A tyrosine on a loop of the target, a DUF1801 domain-containing protein, was the most distinctive residue of the site, surrounded by side chains from both chains of an antibody Fv. Every structure and binding outcome here is an in silico prediction from a model, and none was measured.

Target sequence: MTAEVDAYLAKLPENARATLEILRKTIRAVAPDATETISYGVPGFKLKRPLVSYGAARNHCALYVMSPAVMEALADELRGYDTSKGTVRFPIDQPLPAELVKKLVQRRIAETEAAT

Starting Fv: VH: QVQLVQSGAEVKKPGASVKVSCKASGYDYDFEVLSWVRQAPGQGIEWMGWIPFELPHENYAQKVQGRVTMTTDRSTSTAYMDLRSLRSDDTAVYYCARESIGWNGTDIDYLTMYVWGQGTTVTVSS VL: DVVMTQSPLSLPVTLGQPASISCRSSQSLLDSDGDEPLNWFQQRPGQSPRRLIYKASNRSSGVPDRFSGSGSGTDFTLKISRVEAEDVGFYYCMQTLHDHRTFGGGTKVEIK

Modelled complex:
Amino acid sequence: MTAEVDAYLAKLPENARATLEILRKTIRAVAPDATETISYGVPGFKLKRPLVSYGAARNHCALYVMSPAVMEALADELRGYDTSKGTVRFPIDQPLPAELVKKLVQRRIAETEAAT
Amino acid sequence: QVQLVQSGAEVKKPGASVKVSCKASGYDYDFEVLSWVRQAPGQGIEWMGWIPFELPHENYAQKVQGRVTMTTDRSTSTAYMDLRSLRSDDTAVYYCARESIGWNGTDIDYLTMYVWGQGTTVTVSS
Amino acid sequence: DVVMTQSPLSLPVTLGQPASISCRSSQSLLDSDGDEPLNWFQQRPGQSPRRLIYKASNRSSGVPDRFSGSGSGTDFTLKISRVEAEDVGFYYCMQTLHDHRTFGGGTKVEIK
């Protein structure tokens, strides 16, 4: 799956690619045991269960946290971003801060482990 | 409750195009995927493709590749399937069906084609 | 593409009796998680399809327990333990192991 994620990112405009490679690297550092996936043409990370997914739209990038509970727990840190119940969106050329990504992914890991 | 409501029936001549809409209601616009399938009269079900609602990563069945374009409009929660160069064997009921990549930790397979539109009859005749 | 073959094509049944529908795939549906993403759908006359079973054996919400799915690898079965009048219609298997979804040809269940 890592090669397929490499191929996805390689097709993006340079700024989107750079932005999402930073996100990818941060997630991998927080979840070193997670494997990379492609579902519906969209890259993501998986432990025993799906963890997070991410991708580029025409005018933004998105991190799909897939958990309203995690989004609500970090609502103060997410203030100022375009969000929905399980998604945070960010500008193509402005990576999410590494500390925010770390918090989101760490809470998702804990959530998936508790559900096990 | 989640619903998929499709546009009304269409009658077309060979060589024309048809655009079927599928409006989603009862949920927000997180990572959702819509599949399109069709069923010719008295026939089984044929998958045509899927499209993620927010991301433009559509995947088309080879049989319709080159004749189909799937699009979405996140602001109106509506997906579209445009089929061009219609032939008589495109006569069918067209359905949209919901898919998803994990919702609140829910298994992807749990949401695969769980919700269906009511269908749109497309008749292609001279 | 994965070819899905259903049998029988037509299944006349007596009310209250069991029914069994077979689905066979041209290749194993076992995924990397050890699951088989094989689904069963019911289409009553004049209606949209309704998902009955996912991951070979899991009933969708609101599906009566007289419906059960079993099987693995390439061979899968949908069983109706006691057929009721409302069970008349077409039944389809479908795989989602691959992006290109493929359906079985369908099985017509009717009361004799």

Numbering runs sequentially along each chain and follows no antibody scheme. Binder residues are marked VH or VL, and unmarked residues belong to the target. Each mutant was made from, and compared with, the template, meaning the best design so far.

In the starting model, that tyrosine, Tyr40, lay against VH Phe31, Val33, Trp50, Glu99 and Ile101. CDR-H2 reached the strands carrying Val42, Tyr64 and Arg89, while CDR-H1 met the stretch from Ser84 to Thr87.

## Mutant 1: VH 28 and 33

VH Asp28→Tyr with VH Val33→His, both in CDR-H1, was computed to be strongly unfavorable. The aspartate had rested against Lys85, which the tyrosine only grazed. The histidine kept the valine's contact with Tyr40, but put a larger, more polar group beside that ring. Lost charge complementarity or a poorer fit at Tyr40 could have been responsible, and the paired edits could not be separated. The starting design remained the template.

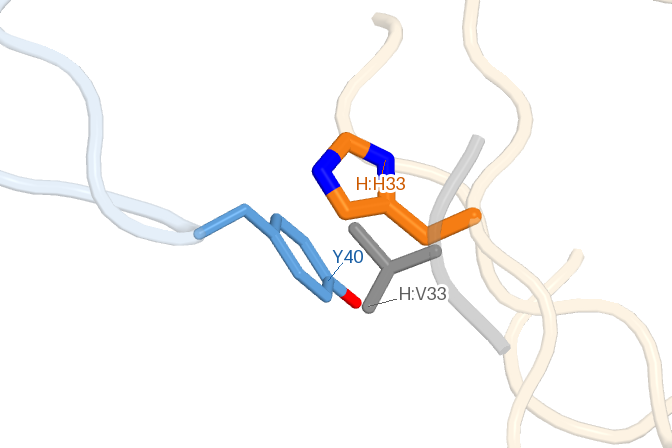
VH Val33→His beside Tyr40, with the old side chain in gray, the new one in orange and the target in blue. Only one of the repeated predictions is pictured each time, with dashes for its possible hydrogen bonds; the text goes by what most predictions agree on, which may be fewer bonds.

## Mutant 2: VH 54

VH Glu54→Trp, in CDR-H2, was also computed to be highly unfavorable. The glutamate had formed a hydrogen bond with His60 and a salt bridge with Arg89. The mutant had no reliable pose, so its contacts could not be read. A bulky, neutral indole was probably a poor substitute for a carboxylate in this polar, positively charged spot. The edit was dropped.

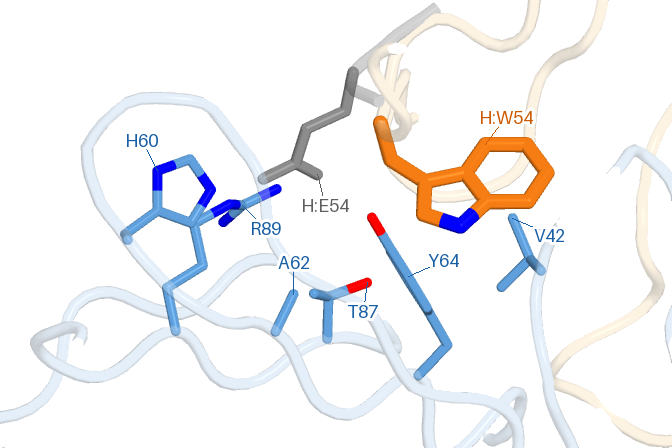
VH Glu54→Trp laid onto the template's pose, near His60, Tyr64 and Arg89.

## Mutant 3: VH 55

For VH Leu55→Glu, in CDR-H2, the computed effect was unfavorable. The leucine had covered Val42, Gly55, Ala57 and Tyr64. In a shifted pose, the glutamate kept only Tyr64 of these and turned toward His60 and Arg89, while VH Glu54 lost its hold on His60. The new acid seemed to compete for its neighbor's partners and to leave a nonpolar patch less well filled. Leucine stayed.

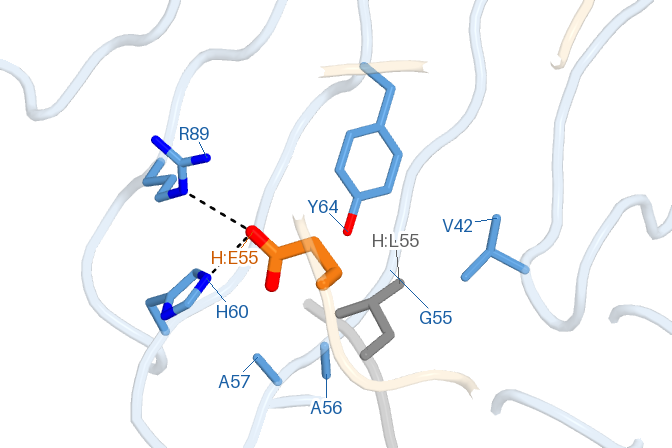
VH Leu55→Glu among Val42, Gly55, Ala57, His60, Tyr64 and Arg89.

## Mutant 4: VH 109 and VL 101

Together, VH Asp109→Gly in CDR-H3 and VL Arg101→His in CDR-L3 were computed to be favorable. Neither residue at VH 109 held a lasting contact with the target, and the histidine gave up the arginine's hydrogen bond to Tyr40. Elsewhere, VH Glu54 settled against Tyr64 and VH Ile108 against Pro50. Glycine may have let CDR-H3 adjust, but the contacts gave no direct explanation, and neither edit could be credited alone. Both were carried into the new template.

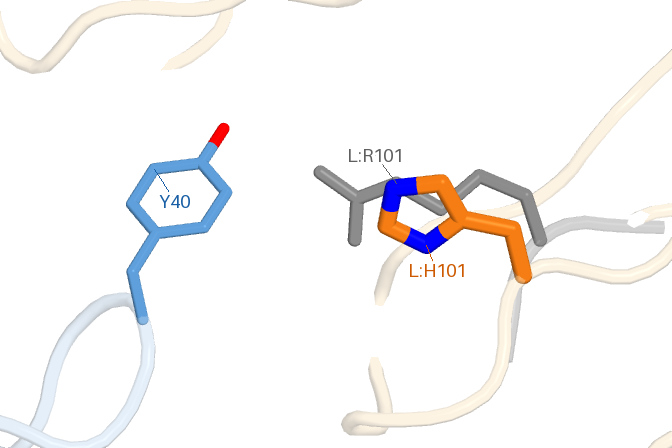
VL Arg101→His shown with Tyr40.

## Mutant 5: VH 100

VH Ser100→Trp, in CDR-H3, was computed to be unfavorable. The serine had only brushed Tyr40, and the much larger tryptophan found no stable partner on the target. The added bulk brought no new interface, though the contacts did not show why it hurt. The template was unchanged.

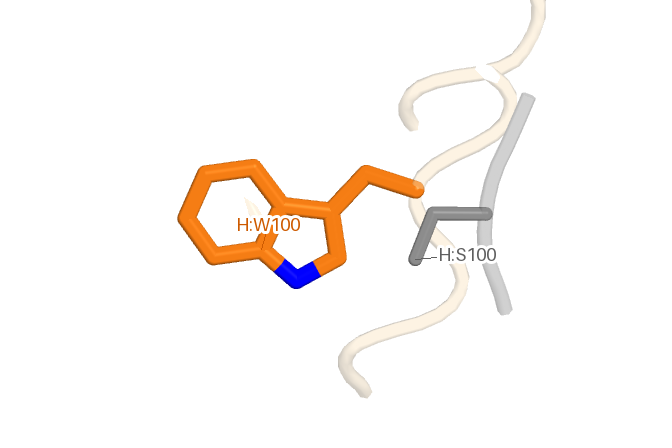
VH Ser100→Trp, with no target residue close enough to draw.

## Mutant 6: VH 54

The prediction for VH Glu54→His was strongly unfavorable. In the template, the glutamate hydrogen-bonded to His60 and Tyr64 and paired with Arg89. The histidine made only glancing contact with Tyr64 and Met66. The pose moved, and VH Asp30 lost hydrogen bonds to Ser84 and the Gly86 backbone. New salt bridges from VH Asp28 and Asp30 to Lys85 did not make up the difference, suggesting that the glutamate helped position the whole Fv. It was retained.

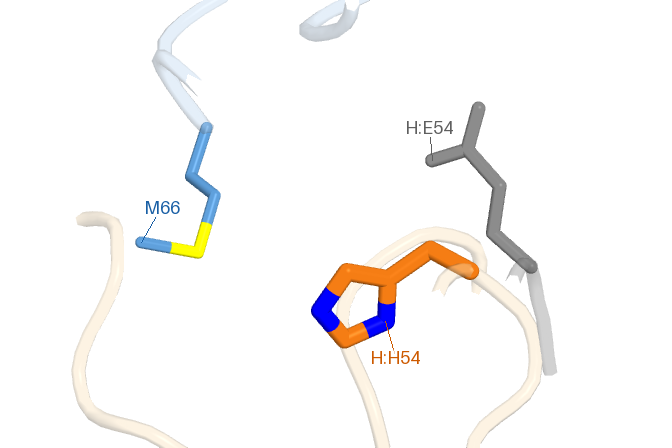
VH Glu54→His near Met66, with the old binder laid onto the new pose.

## Mutant 7: VH 54 and 55

Combining VH Glu54→Ala and VH Leu55→His in CDR-H2 was computed to be very unfavorable. Alanine had neither the reach nor the charge to engage His60 and Arg89. The histidine kept Val42 and Tyr64 and hydrogen-bonded to the Tyr40 backbone, but no longer covered Gly55, Ala56 and Ala57. VH Phe31 also left Tyr40. With polar and nonpolar contacts lost together, the cost could not be divided between the edits, and neither was kept.

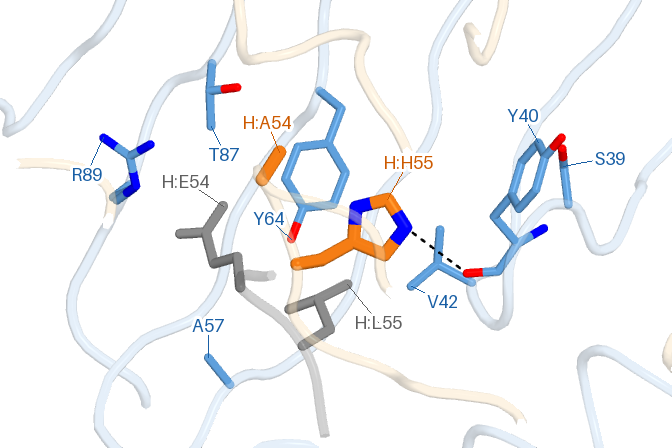
VH Glu54→Ala and VH Leu55→His near Tyr40, Val42, Ala57, Tyr64 and Arg89.

## Mutant 8: VH 104 and 108

VH Asn104→Asp with VH Ile108→Asp, both in CDR-H3, was computed to be roughly neutral. The backbone hydrogen bond between VH 104 and Met66 gave way to light contact with Met66, Ser67 and Pro68, and VH 108 came away from Pro50. Meanwhile, VH Asp30 gained a salt bridge with Arg89 but let go of Gly86. Either the lost contacts mattered little or the gains offset them. The template stood.

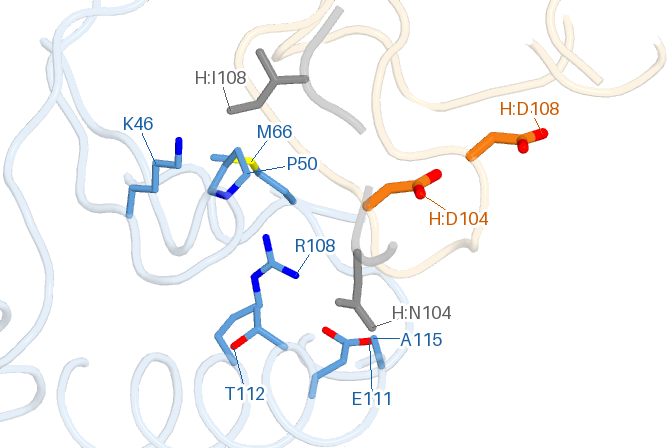
VH Asn104→Asp and VH Ile108→Asp, with Lys46, Pro50, Met66, Arg108 and Glu111.

## Mutant 9: VH 54 and 99

A strongly unfavorable change was computed for VH Glu54→Val in CDR-H2 with VH Glu99→Arg in CDR-H3. The model could not place this mutant with confidence. Valine removed the carboxylate that faced His60, Tyr64 and Arg89, and arginine reversed the charge of a residue that had hydrogen-bonded to Tyr40. Since replacing VH Glu54 alone had already been so costly, this said little about VH 99 itself. Both glutamates stayed.

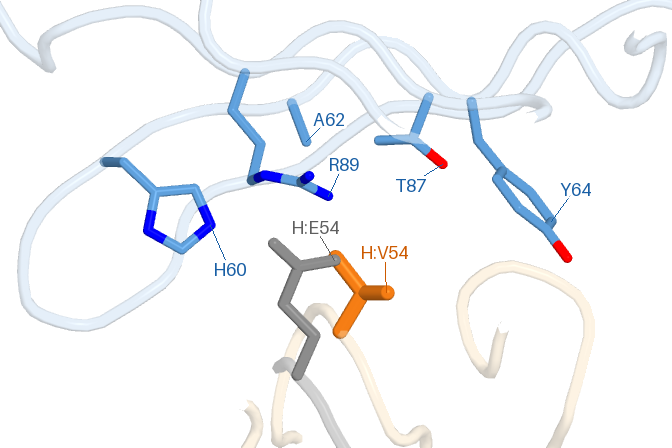
VH Glu54→Val near His60, Tyr64 and Arg89.

## Mutant 10: VH 33 and VL 35

VH Val33→Leu in CDR-H1, paired with VL Asp35→Tyr in CDR-L1, was computed to be highly unfavorable. The leucine still lay against Tyr40, but VH Glu99 lost both its hydrogen bond and its packing there, as VH Leu111 came into contact. At VL 35, an aspartate with no lasting contact became a tyrosine that skimmed Arg49. The longer leucine may have disturbed the arrangement around Tyr40, although the VL edit could also have contributed. Neither was adopted.

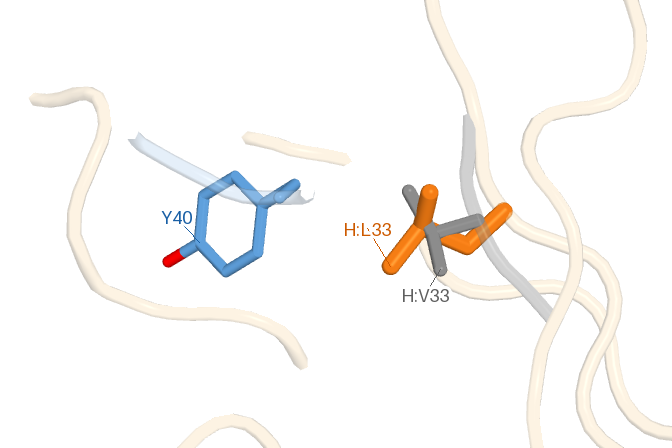
VH Val33→Leu beside Tyr40.

## Mutant 11: VH 31 and 54

VH Phe31→Ile in CDR-H1 and VH Glu54→Met in CDR-H2 were jointly computed to be very unfavorable. The phenyl ring had spanned Tyr40, Val42 and Tyr64, whereas isoleucine rested on Met66 instead. Methionine had about the length of glutamate but no charge, and it lay only loosely by Tyr64 and Arg89. Either loss could have mattered, so the value of the ring was not isolated. The template was kept.

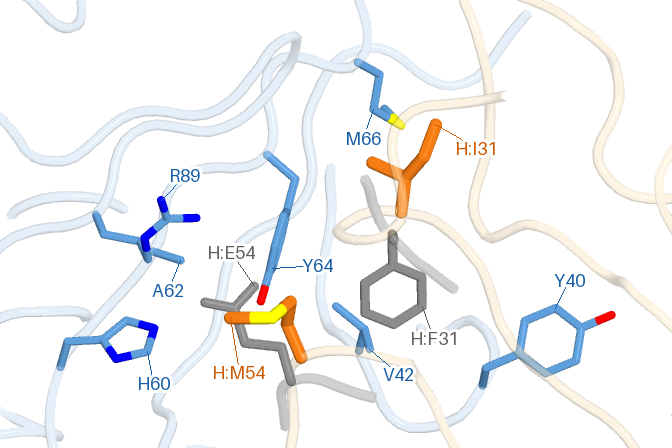
VH Phe31→Ile and VH Glu54→Met among Tyr40, Val42, His60, Tyr64, Met66 and Arg89.

## Mutant 12: VH 57

On its own, VH His57→Thr in CDR-H2 was computed to be favorable. The histidine had hydrogen-bonded to Tyr8, on a helix, and lain against Gly41 and Val42. Threonine gave up Tyr8, kept the other contacts and formed a hydrogen bond to the Tyr40 backbone. A short side chain bearing both a hydroxyl and a methyl apparently fitted this loop better than an imidazole did. The mutant became the template.

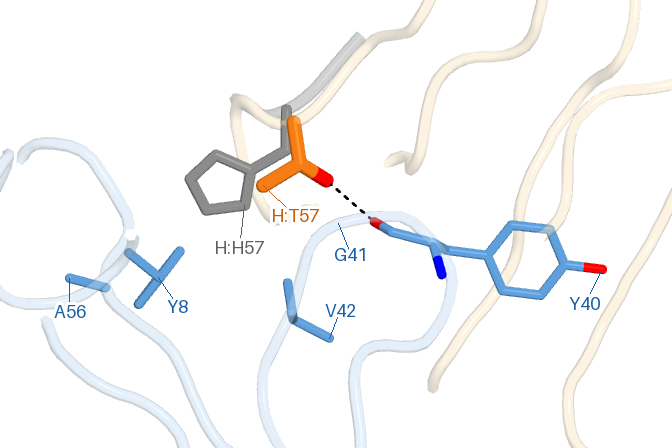
VH His57→Thr with Tyr8, Tyr40, Gly41 and Val42.

## Mutant 13: VH 54

VH Glu54→Asp was computed to be unfavorable. Aspartate preserved the salt bridge with Arg89 and the hydrogen bond to Tyr64, but, being one methylene shorter, it no longer reached His60 or packed against Arg89. The penalty was smaller than with tryptophan or histidine, which suggested that charge supplied part of what this position needed and length supplied more. Glutamate remained.

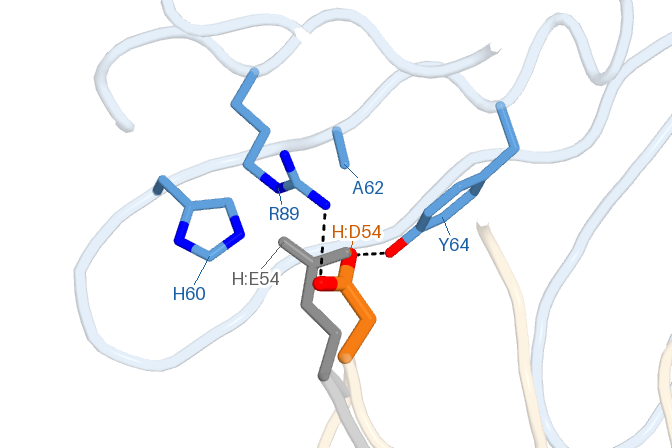
VH Glu54→Asp near His60, Tyr64 and Arg89.

## Mutant 14: VH 110

Computed binding was essentially unchanged by VH Tyr110→Glu in CDR-H3. Neither side chain made a persistent contact with the target, which probably explained why an aromatic ring could be exchanged for a charge with so little effect. The edit was not carried forward.

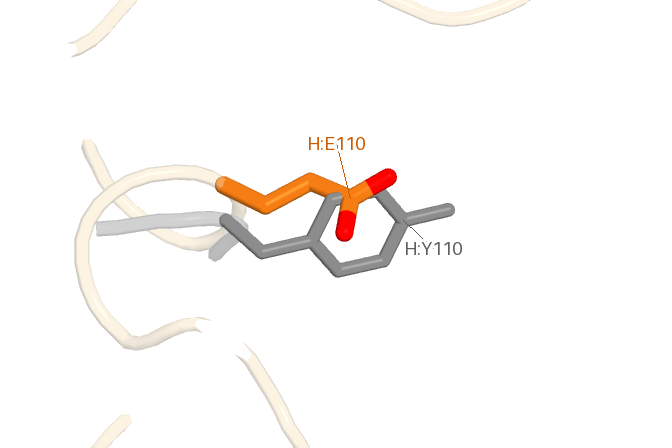
VH Tyr110→Glu, with no target residue near enough to be shown.

## Mutant 15: VH 33

VH Val33→Phe, in CDR-H1, was computed to be unfavorable. The new ring touched Tyr40 as the valine had, but VH Phe31 lost its own contact with that residue. This single edit suggested that space beside Tyr40 was limited, in keeping with the paired mutants that had put histidine or leucine here. Valine stayed.

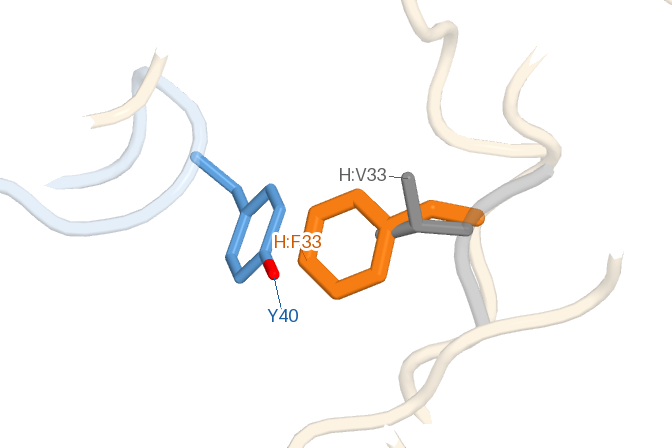
VH Val33→Phe beside Tyr40.

## What the predictions favor

The best design was mutant 12, which carried VH His57→Thr, VH Asp109→Gly and VL Arg101→His. Its predicted binding was far better than that of the starting Fv, and its interface was modelled with confidence.

Final Fv: VH: QVQLVQSGAEVKKPGASVKVSCKASGYDYDFEVLSWVRQAPGQGIEWMGWIPFELPTENYAQKVQGRVTMTTDRSTSTAYMDLRSLRSDDTAVYYCARESIGWNGTDIGYLTMYVWGQGTTVTVSS VL: DVVMTQSPLSLPVTLGQPASISCRSSQSLLDSDGDEPLNWFQQRPGQSPRRLIYKASNRSSGVPDRFSGSGSGTDFTLKISRVEAEDVGFYYCMQTLHDHHTFGGGTKVEIK

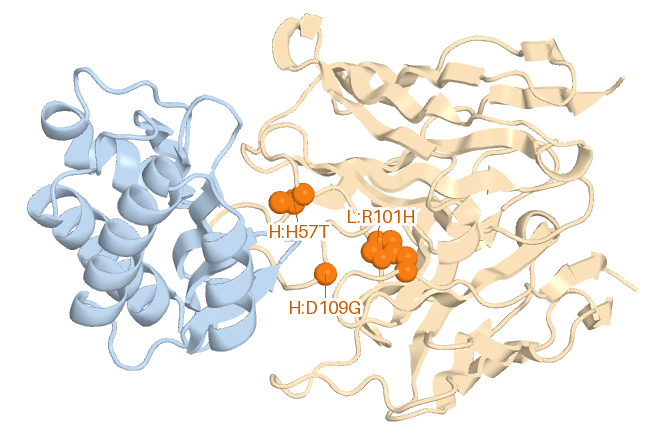
The final complex, with the target in pale blue, the binder in pale orange and the side chains that differ from the start as orange spheres.

The predictions favored a closely fitted set of side chains around Tyr40: a small, nonpolar valine at VH 33, aromatic rings at VH 31 and 50, and VH Glu99 and Ile101. Of these, only VH 33 was tested alone. The backbone of Tyr40 offered further hydrogen bonds, taken in the final model by the compact VH Thr57 and by VL Asp99.

The clearest preference was for glutamate at VH 54, an acid long enough to engage His60, Tyr64 and Arg89 together. Next to it, VH 55 appeared to need a nonpolar side chain such as leucine over Val42, Tyr64 and the small residues from Gly55 to Ala57. Further contacts, never tested singly, came from VH Asp30 at Ser84, Gly86 and Thr87, from VH Trp103 and Asn104 around Met66, and from VL Asp33 at Lys46. VH 110 tolerated an acid, as did VH 104 and 108 together, without gain.

The changes to avoid, by these predictions, were neutralizing or shortening VH Glu54, placing a charge at VH 55, and adding bulk at VH 33 or VH 100.